Biochemist: The target is the flagellar protein FliT from Thalassomonas: MDKNKLVLSMRKNITLLTKAMVVAANDFQINRVAELDQKVTQLLSQLIDKPELRNALKTELDALYQSHQRLLQDCRLGRDAIRESLKYLQKNKEGLLAYQEMDEQ

The starting binder is a nanobody, numbered sequentially along its chain: QVQLQESGGGLVQPGGSLRLSCAASGFTFSDYYMRWYRQAPGEEREFVAFISPSLGTTNYADSVKGRFTISRDNGKNTLYLQMNSLKPEDTAVYFCVAFNWSFDRSWGQGTQVTVSS

Computed backbone of the complex, before any changes:
């Protein structure tokens, strides 16, 4: 694959991953966060030794970074809210299992 | 600035276990992606395992899946590689590597693992 086609292909993949991050954050898809983190990890692993490719994709990588950081922050805030709800439910033990089962949905 | 120091290597018999450590300093460890690479004499460097800073998401080379476990302790600024069921083919110098989203990259000095009967 020539360099231009490789850059275009990776730009498309990074843009799609950024869109998936934004959707996951907007829709509170906590169950997808690990999957998307895996894809970011694999993408960065491919780019670590390719500075020309990183430079060509800088705008897309910056956008991906911002969307990934937002998703992680939203996940952390959601976990904190669930943790506070669990503390309340621990004063009433009968409700704890029901709450945990609902959170898995 | 960034400093990485591997330890825990040594001589072990086939089927044995070792735990490698990589002590990190000079950077915000919790922001960095961490990798283990290995290099046998006369061979090119081989990817072993990768762990993300955010969720601890991991990847492994097929040759070590099920036998090696990468982990990190952000409170101790330390990366680990638990190596079980070691084979002579695992004999190599093992390096830890750190990089971030700016692709600032650092290598450790390496620790020798020798698997021999």
């Amino acid at each position: 694959m020539d360099k231009n086609k490789l850059v275009l292909s990776m730009r498309k993949n990074i843009t799609l991953l950024t869109k998936a991050m934004v959707v996951a954050a907007n829709d509170f898809q906590i169950n997808r966060v690990a999957e998307l983190d895996q894809k970011v990890t694999q993408l960065l692993s491919q780019l670590i030794d390719k500075p020309e490719l990183r430079n060509a994709l800088k705008t897309e990588l910056d956008a991906l970074y911002q969307s990934h950081q937002r998703l992680l922050q939203d996940c952390r805030l959601g976990r904190d809210a669930i943790r506070e709800s669990l503390k309340y439910l621990q004063k009433n033990k009968e409700g704890l299992l029901a709450y945990q089962e609902m959170d898995e949905q | 600035q960034v400093q990485l120091q591997e330890s825990g290597g040594g001589l072990v018999q086939p089927g044995g276990s070792l735990r490698l450590s990589c002590a990190a300093s000079g950077f915000t460890f919790s922001d960095y992606y961490m990798r283990w690479y290995r290099q046998a004499p006369g061979e090119e460097r081989e990817f072993v395992a990768f762990i993300s800073p955010s969720l601890g998401t991991t990847n492994y080379a097929d040759s070590v899946k099920g036998r090696f476990t990468i982990s990190r302790d952000n409170g101790k600024n330390t990366l680990y590689l638990q190596m079980n069921s070691l084979k002579p083919e695992d004999t190599a110098v093992y390096f830890c590597v750190a990089f971030n989203w700016s692709f600032d990259r650092s290598w450790g000095q390496g620790t020798q693992v020798t698997v021999s009967s």

Where do they meet?

Structural biologist: On a mostly helical surface of the target, running from Val33 through Asp37, Leu44 and Ile48 to Asp49, and including Arg54 and several residues from Leu61 to Leu72. All three of the binder's CDR loops touch it. Every structure and binding outcome here is computed, and none is measured.

Biochemist: Is Phe99Asp, in CDR3, likely to strengthen binding?

Structural biologist: No, it probably weakens it greatly. Phe99 rests against the target's Leu44 and Ile48, whereas the mutant finds no reliable pose. Burying a charge against those hydrocarbon side chains is presumably costly.

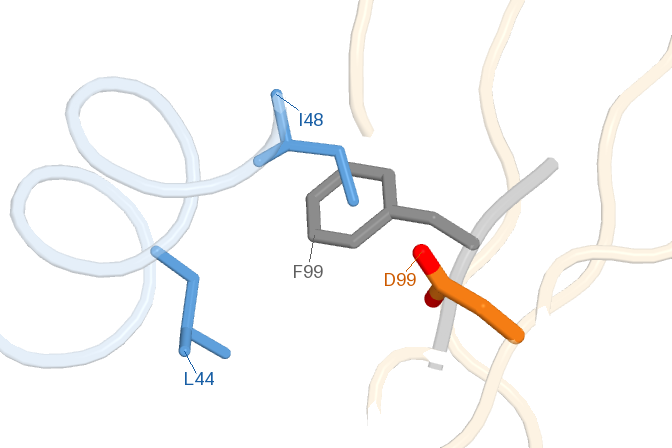
Phe99Asp beside target Leu44 and Ile48, with the old side chain gray, the new one orange and target residues blue. Each close-up shows one of several predicted models, with close polar atoms joined by dashes; the text goes by what most predictions agree on, which may be fewer bonds.

Biochemist: Does Tyr33Arg, in CDR1, make a better or a worse binder?

Structural biologist: A far worse one, by prediction. Tyr33 lies against target Thr41 and Leu44, and with arginine no convincing complex forms. A flexible, charged chain seems a poor substitute for the ring.

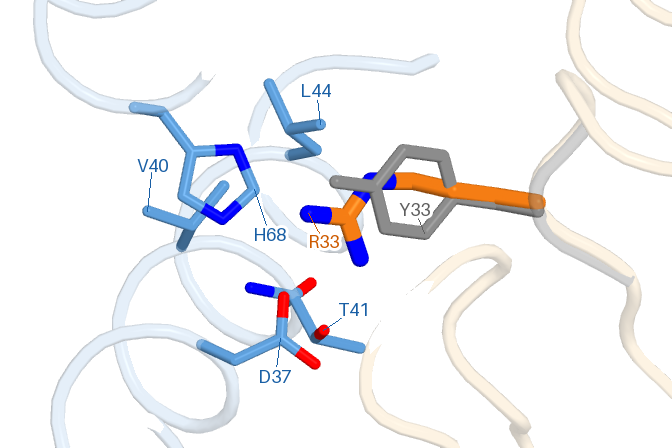
Tyr33Arg laid onto the earlier design's pose, near target Thr41 and Leu44.

Biochemist: Is the CDR3 mutant Arg105Gln stronger than the current lead?

Structural biologist: Yes, it is predicted to be stronger, and becomes the lead. Glutamine keeps arginine's contact with target Ile48 but gives up the salt bridge to Asp49, and binder Arg35 packs less against target Ser45. These losses don't explain the gain, though an exposed salt bridge can be worth little.

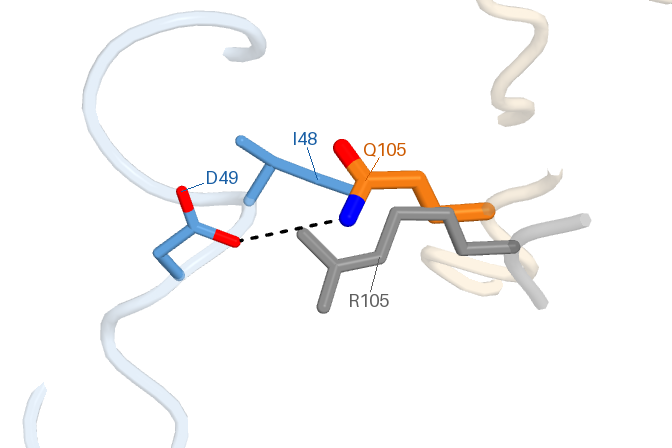
Arg105Gln with target Ile48 and Asp49.

Biochemist: Would ordering Leu55Ala, in CDR2, give me a better binder?

Structural biologist: No, expect a worse one. Leucine covers target Val33, Ala34 and Asp37, while alanine makes no lasting contact. Binder Thr57 gains a contact with target Thr41, but binder Ser52 and Ser54 both lose their hydrogen bonds to Asp37, and Ser54 leaves target Leu72. Leucine's bulk may hold the loop in place.

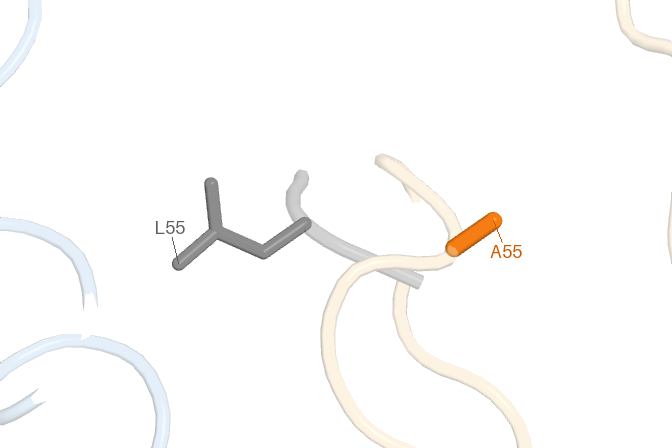
Leu55Ala, with the old binder laid onto the new pose and no target residue close enough to draw.

Biochemist: Is Tyr33Lys likely to improve binding?

Structural biologist: No, it probably weakens it sharply. The tyrosine touches target Leu44 in the current lead, and the lysine mutant has no dependable pose. As with arginine, positive charge may sit badly beside that leucine.

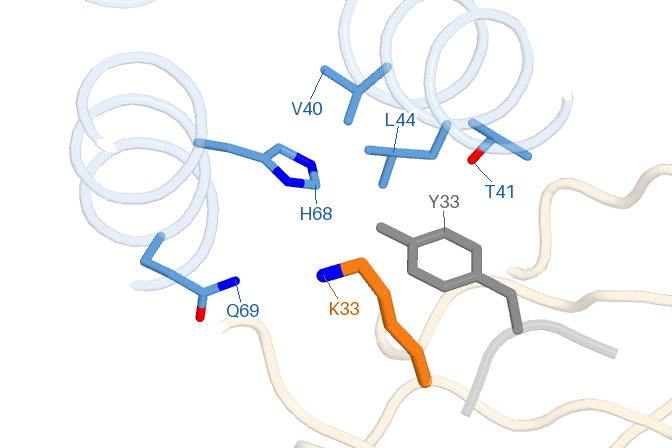
Tyr33Lys near target Val40, Thr41 and Leu44.

Biochemist: Is the binder better or worse with Trp101Val, in CDR3?

Structural biologist: Much worse, in the prediction. Tryptophan spans target Val40, Leu44, Leu64, Tyr65 and His68, and with valine the binder fails to settle. Valine is hydrophobic too, but probably far too small for this patch.

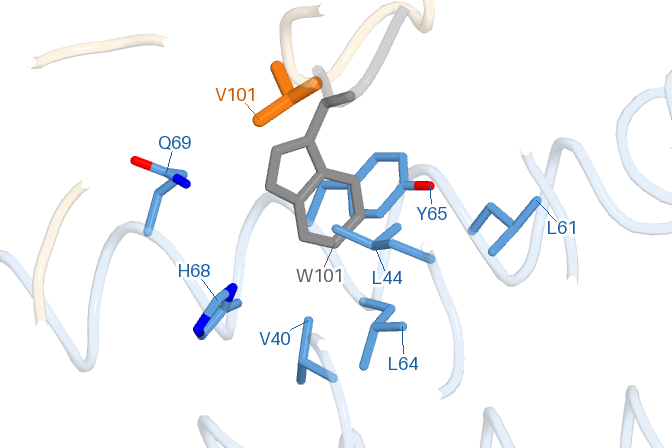
Trp101Val among target Val40, Leu44, Leu64, Tyr65 and His68.

Biochemist: Does Phe103Met, also in CDR3, bind more strongly than the current lead?

Structural biologist: No, it is modelled as weaker. Phenylalanine nestles among target Leu44, Leu47, Ile48 and Arg54, but methionine reaches only Arg54. Binder Trp101 also loses target His68. A broad, rigid ring apparently fills this space better.

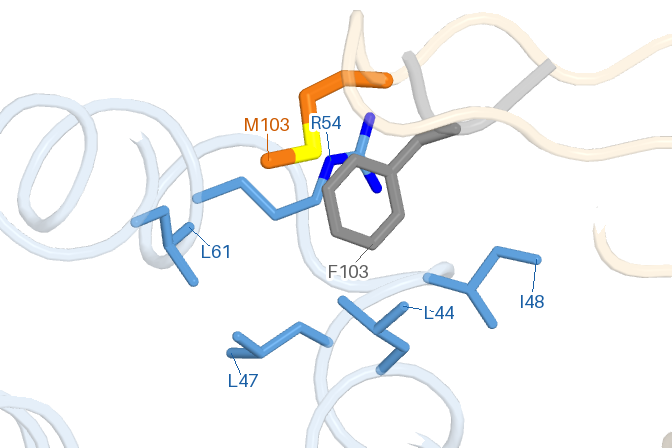
Phe103Met with target Leu44, Leu47, Ile48 and Arg54.

Biochemist: Would I get a better binder by ordering Thr57Ser, in CDR2?

Structural biologist: Yes, a better one is predicted, so it joins Arg105Gln in the lead. Serine keeps threonine's hydrogen bond and packing with target Asp37, adds contacts with Gln38 and Thr41, and bonds to the Gln38 backbone. Binder Arg35 and Asn59 gain hydrogen bonds to target Ser45, and binder Ser52 meets target Thr41, although binder Phe99 slips off Leu44. Dropping the methyl may let the loop sit closer.

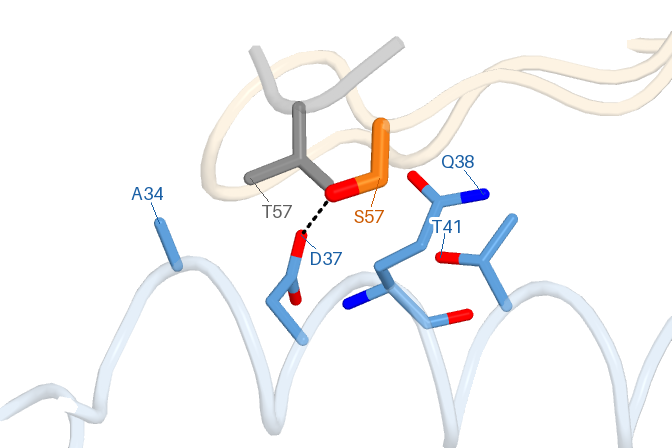
Thr57Ser with target Asp37, Gln38 and Thr41.

Biochemist: Is the neighbouring Thr58Ala likely to strengthen binding?

Structural biologist: Yes, likely, and it is carried forward. Either residue bonds to target Gln38 through its own backbone, so the threonine side chain looks dispensable. Binder Tyr33 regains contact with target Thr41, but the contacts don't clearly account for the improvement.

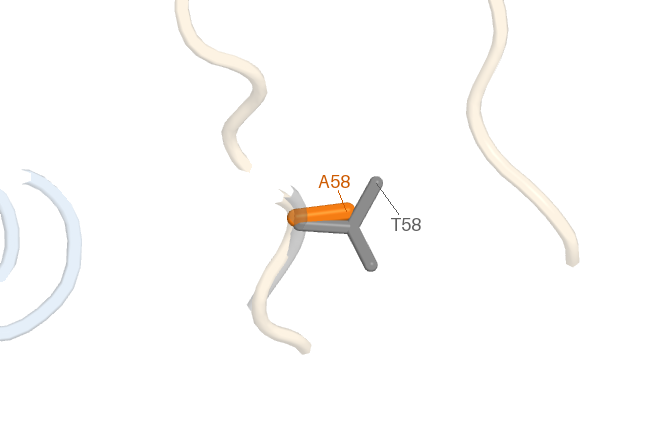
Thr58Ala, with no target residue close enough to draw.

Biochemist: Does Phe103Ile leave the binder better or worse?

Structural biologist: Far worse, as computed. Like methionine, isoleucine keeps target Arg54 and loses Leu44, Leu47 and Ile48. Binder Gln105 gains a bond to the Ile48 backbone, but binder Arg35 loses one to target Ser45, and binder Ser52 and Ser57 leave Thr41. Hydrophobicity without the ring's shape seems insufficient.

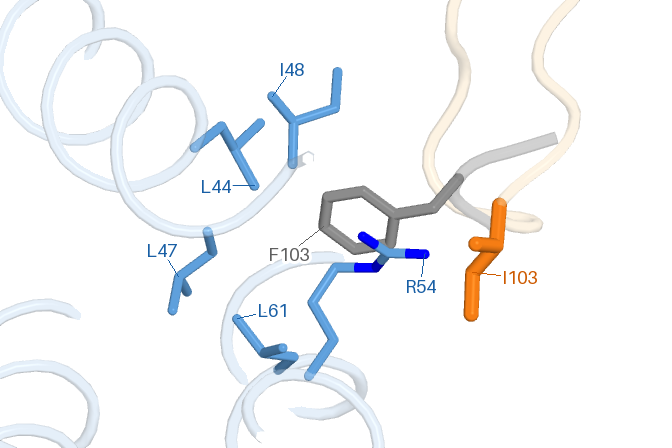
Phe103Ile with target Leu44, Leu47, Ile48 and Arg54.

Biochemist: Is the CDR2 mutant Ser52Lys stronger than the current lead?

Structural biologist: No, it is predicted to be much weaker. Serine hydrogen-bonds to target Asp37 and touches Thr41, while lysine yields no credible pose. Its charge complements Asp37, but there is probably no room for its length.

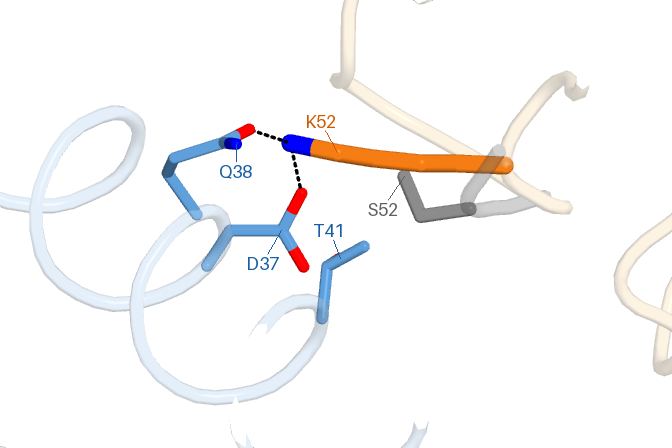
Ser52Lys near target Asp37, Gln38 and Thr41.

Biochemist: Would ordering Tyr33Leu give me something better?

Structural biologist: No, expect something far worse. Tyrosine's packing on target Thr41 and Leu44 gives way to an uncertain pose. Leucine is neutral, so charge alone cannot explain this position's sensitivity; the aromatic shape probably matters.

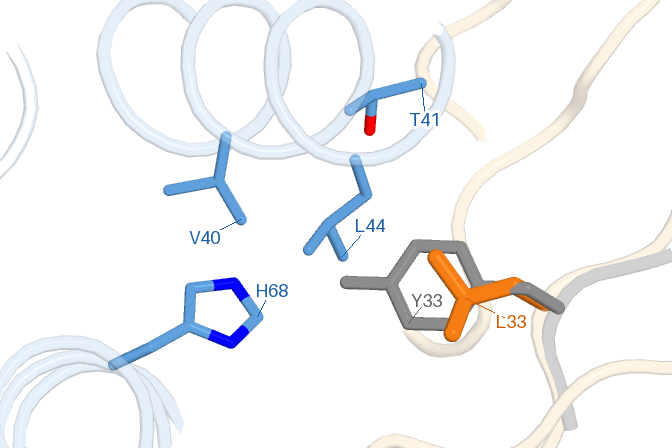
Tyr33Leu near target Thr41 and Leu44.

Biochemist: Is Ser57Arg likely to tighten binding?

Structural biologist: No, it probably weakens it greatly. Arginine touches target Ala34, Asp37 and Gln38, but loses serine's two hydrogen bonds and its Thr41 contact. Binder Phe99 and Gln105 gain contacts, yet binder Ser54, Phe50 and framework Tyr37 lose theirs with target Asp37, Ile48 and Asp49, respectively. The bulk seems to shift the whole interface.

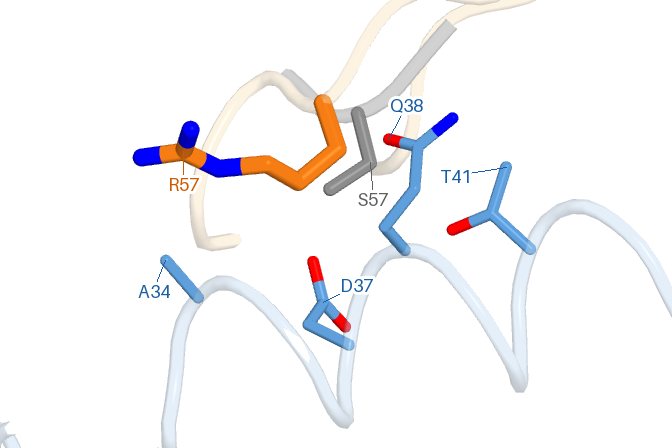
Ser57Arg with target Ala34, Asp37, Gln38 and Thr41.

Biochemist: Does Ser52Asp make it a better or a worse binder?

Structural biologist: A much worse one, by prediction, with no trustworthy pose. A hydroxyl that bonds to target Asp37 becomes a carboxylate that would repel it. Since both charges fare badly, this spot seems to need a small hydrogen-bond donor.

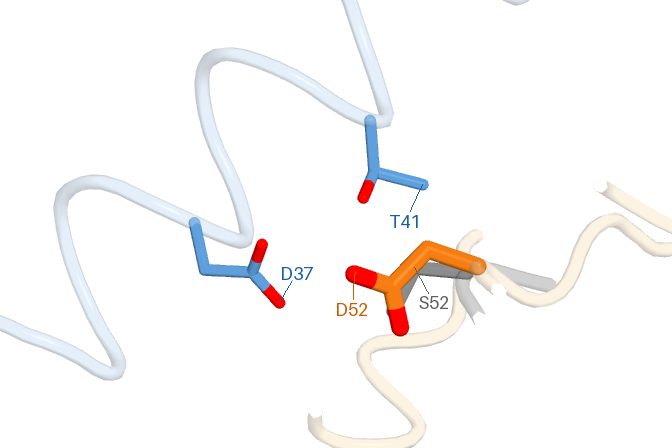
Ser52Asp near target Asp37 and Thr41.

Biochemist: Is Ser57Gly stronger than the current lead?

Structural biologist: No, it is modelled as far weaker. Glycine only grazes target Asp37, Gln38 and Thr41, and serine's hydrogen bonds are gone, although binder Leu55 picks up target Leu72. Serine's advantage therefore seems to require its hydroxyl as well as its small size.

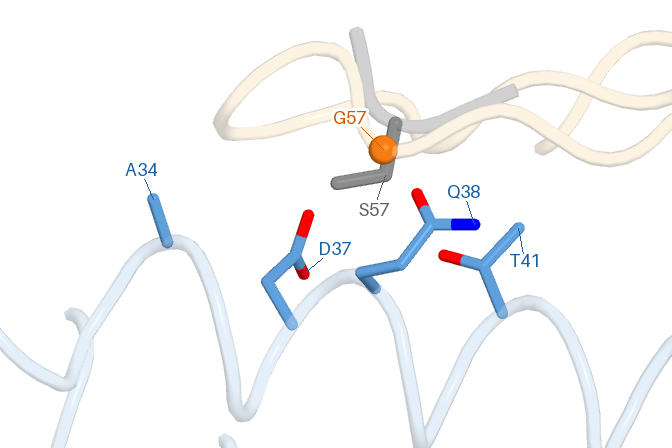
Ser57Gly with target Asp37, Gln38 and Thr41.

Biochemist: Would Tyr33Ser be a better binder to order?

Structural biologist: No, a far worse one is expected, without a well-defined pose. Serine retains a hydroxyl but lacks the ring that covers target Thr41 and Leu44, which again points to the ring's importance.

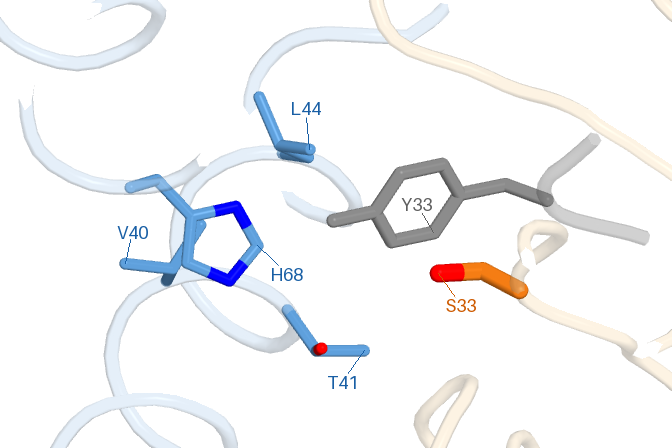
Tyr33Ser near target Thr41 and Leu44.

Biochemist: Is Trp101Ile likely to strengthen binding?

Structural biologist: No, it probably weakens it severely. Isoleucine touches only target Tyr65, abandoning Val40, Leu44, Leu64 and His68, and binder Phe103 loses target Leu47. Like valine, it appears too small to replace the indole.

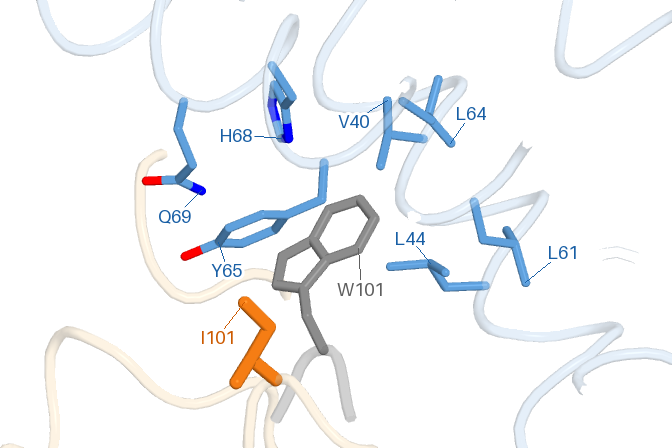
Trp101Ile among target Val40, Leu44, Leu64, Tyr65 and His68.

Biochemist: Which design comes out best overall?

Structural biologist: The one combining Arg105Gln, Thr57Ser and Thr58Ala. It is predicted to bind far better than the starting nanobody, with a confidently modelled interface: QVQLQESGGGLVQPGGSLRLSCAASGFTFSDYYMRWYRQAPGEEREFVAFISPSLGSANYADSVKGRFTISRDNGKNTLYLQMNSLKPEDTAVYFCVAFNWSFDQSWGQGTQVTVSS

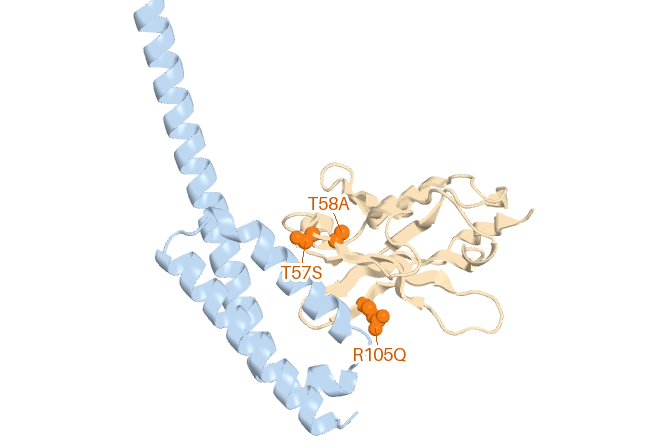
The final complex, target pale blue and binder pale orange, with side chains that differ from the start as orange spheres.

Biochemist: So what does this target want from a binder?

Structural biologist: The predictions favor aromatic side chains at binder Tyr33, Phe99, Trp101 and Phe103, over the hydrophobic stretch around target Leu44 and Ile48. Around target Asp37 they favor small hydroxyls at binder positions 52 and 57, alongside Ser54, with Leu55 providing bulk. Alanine suits binder position 58, which bonds through its backbone, and glutamine outperforms arginine at 105. Binder Arg35, Tyr37, Phe50 and Asn59 also engage the target between Thr41 and Asp49, though their contributions are untested.

The predictions argue against aliphatic substitutes at binder positions 33, 101 and 103, charges at 33, 52, 57 and 99, and trimming 55 to alanine or 57 to glycine.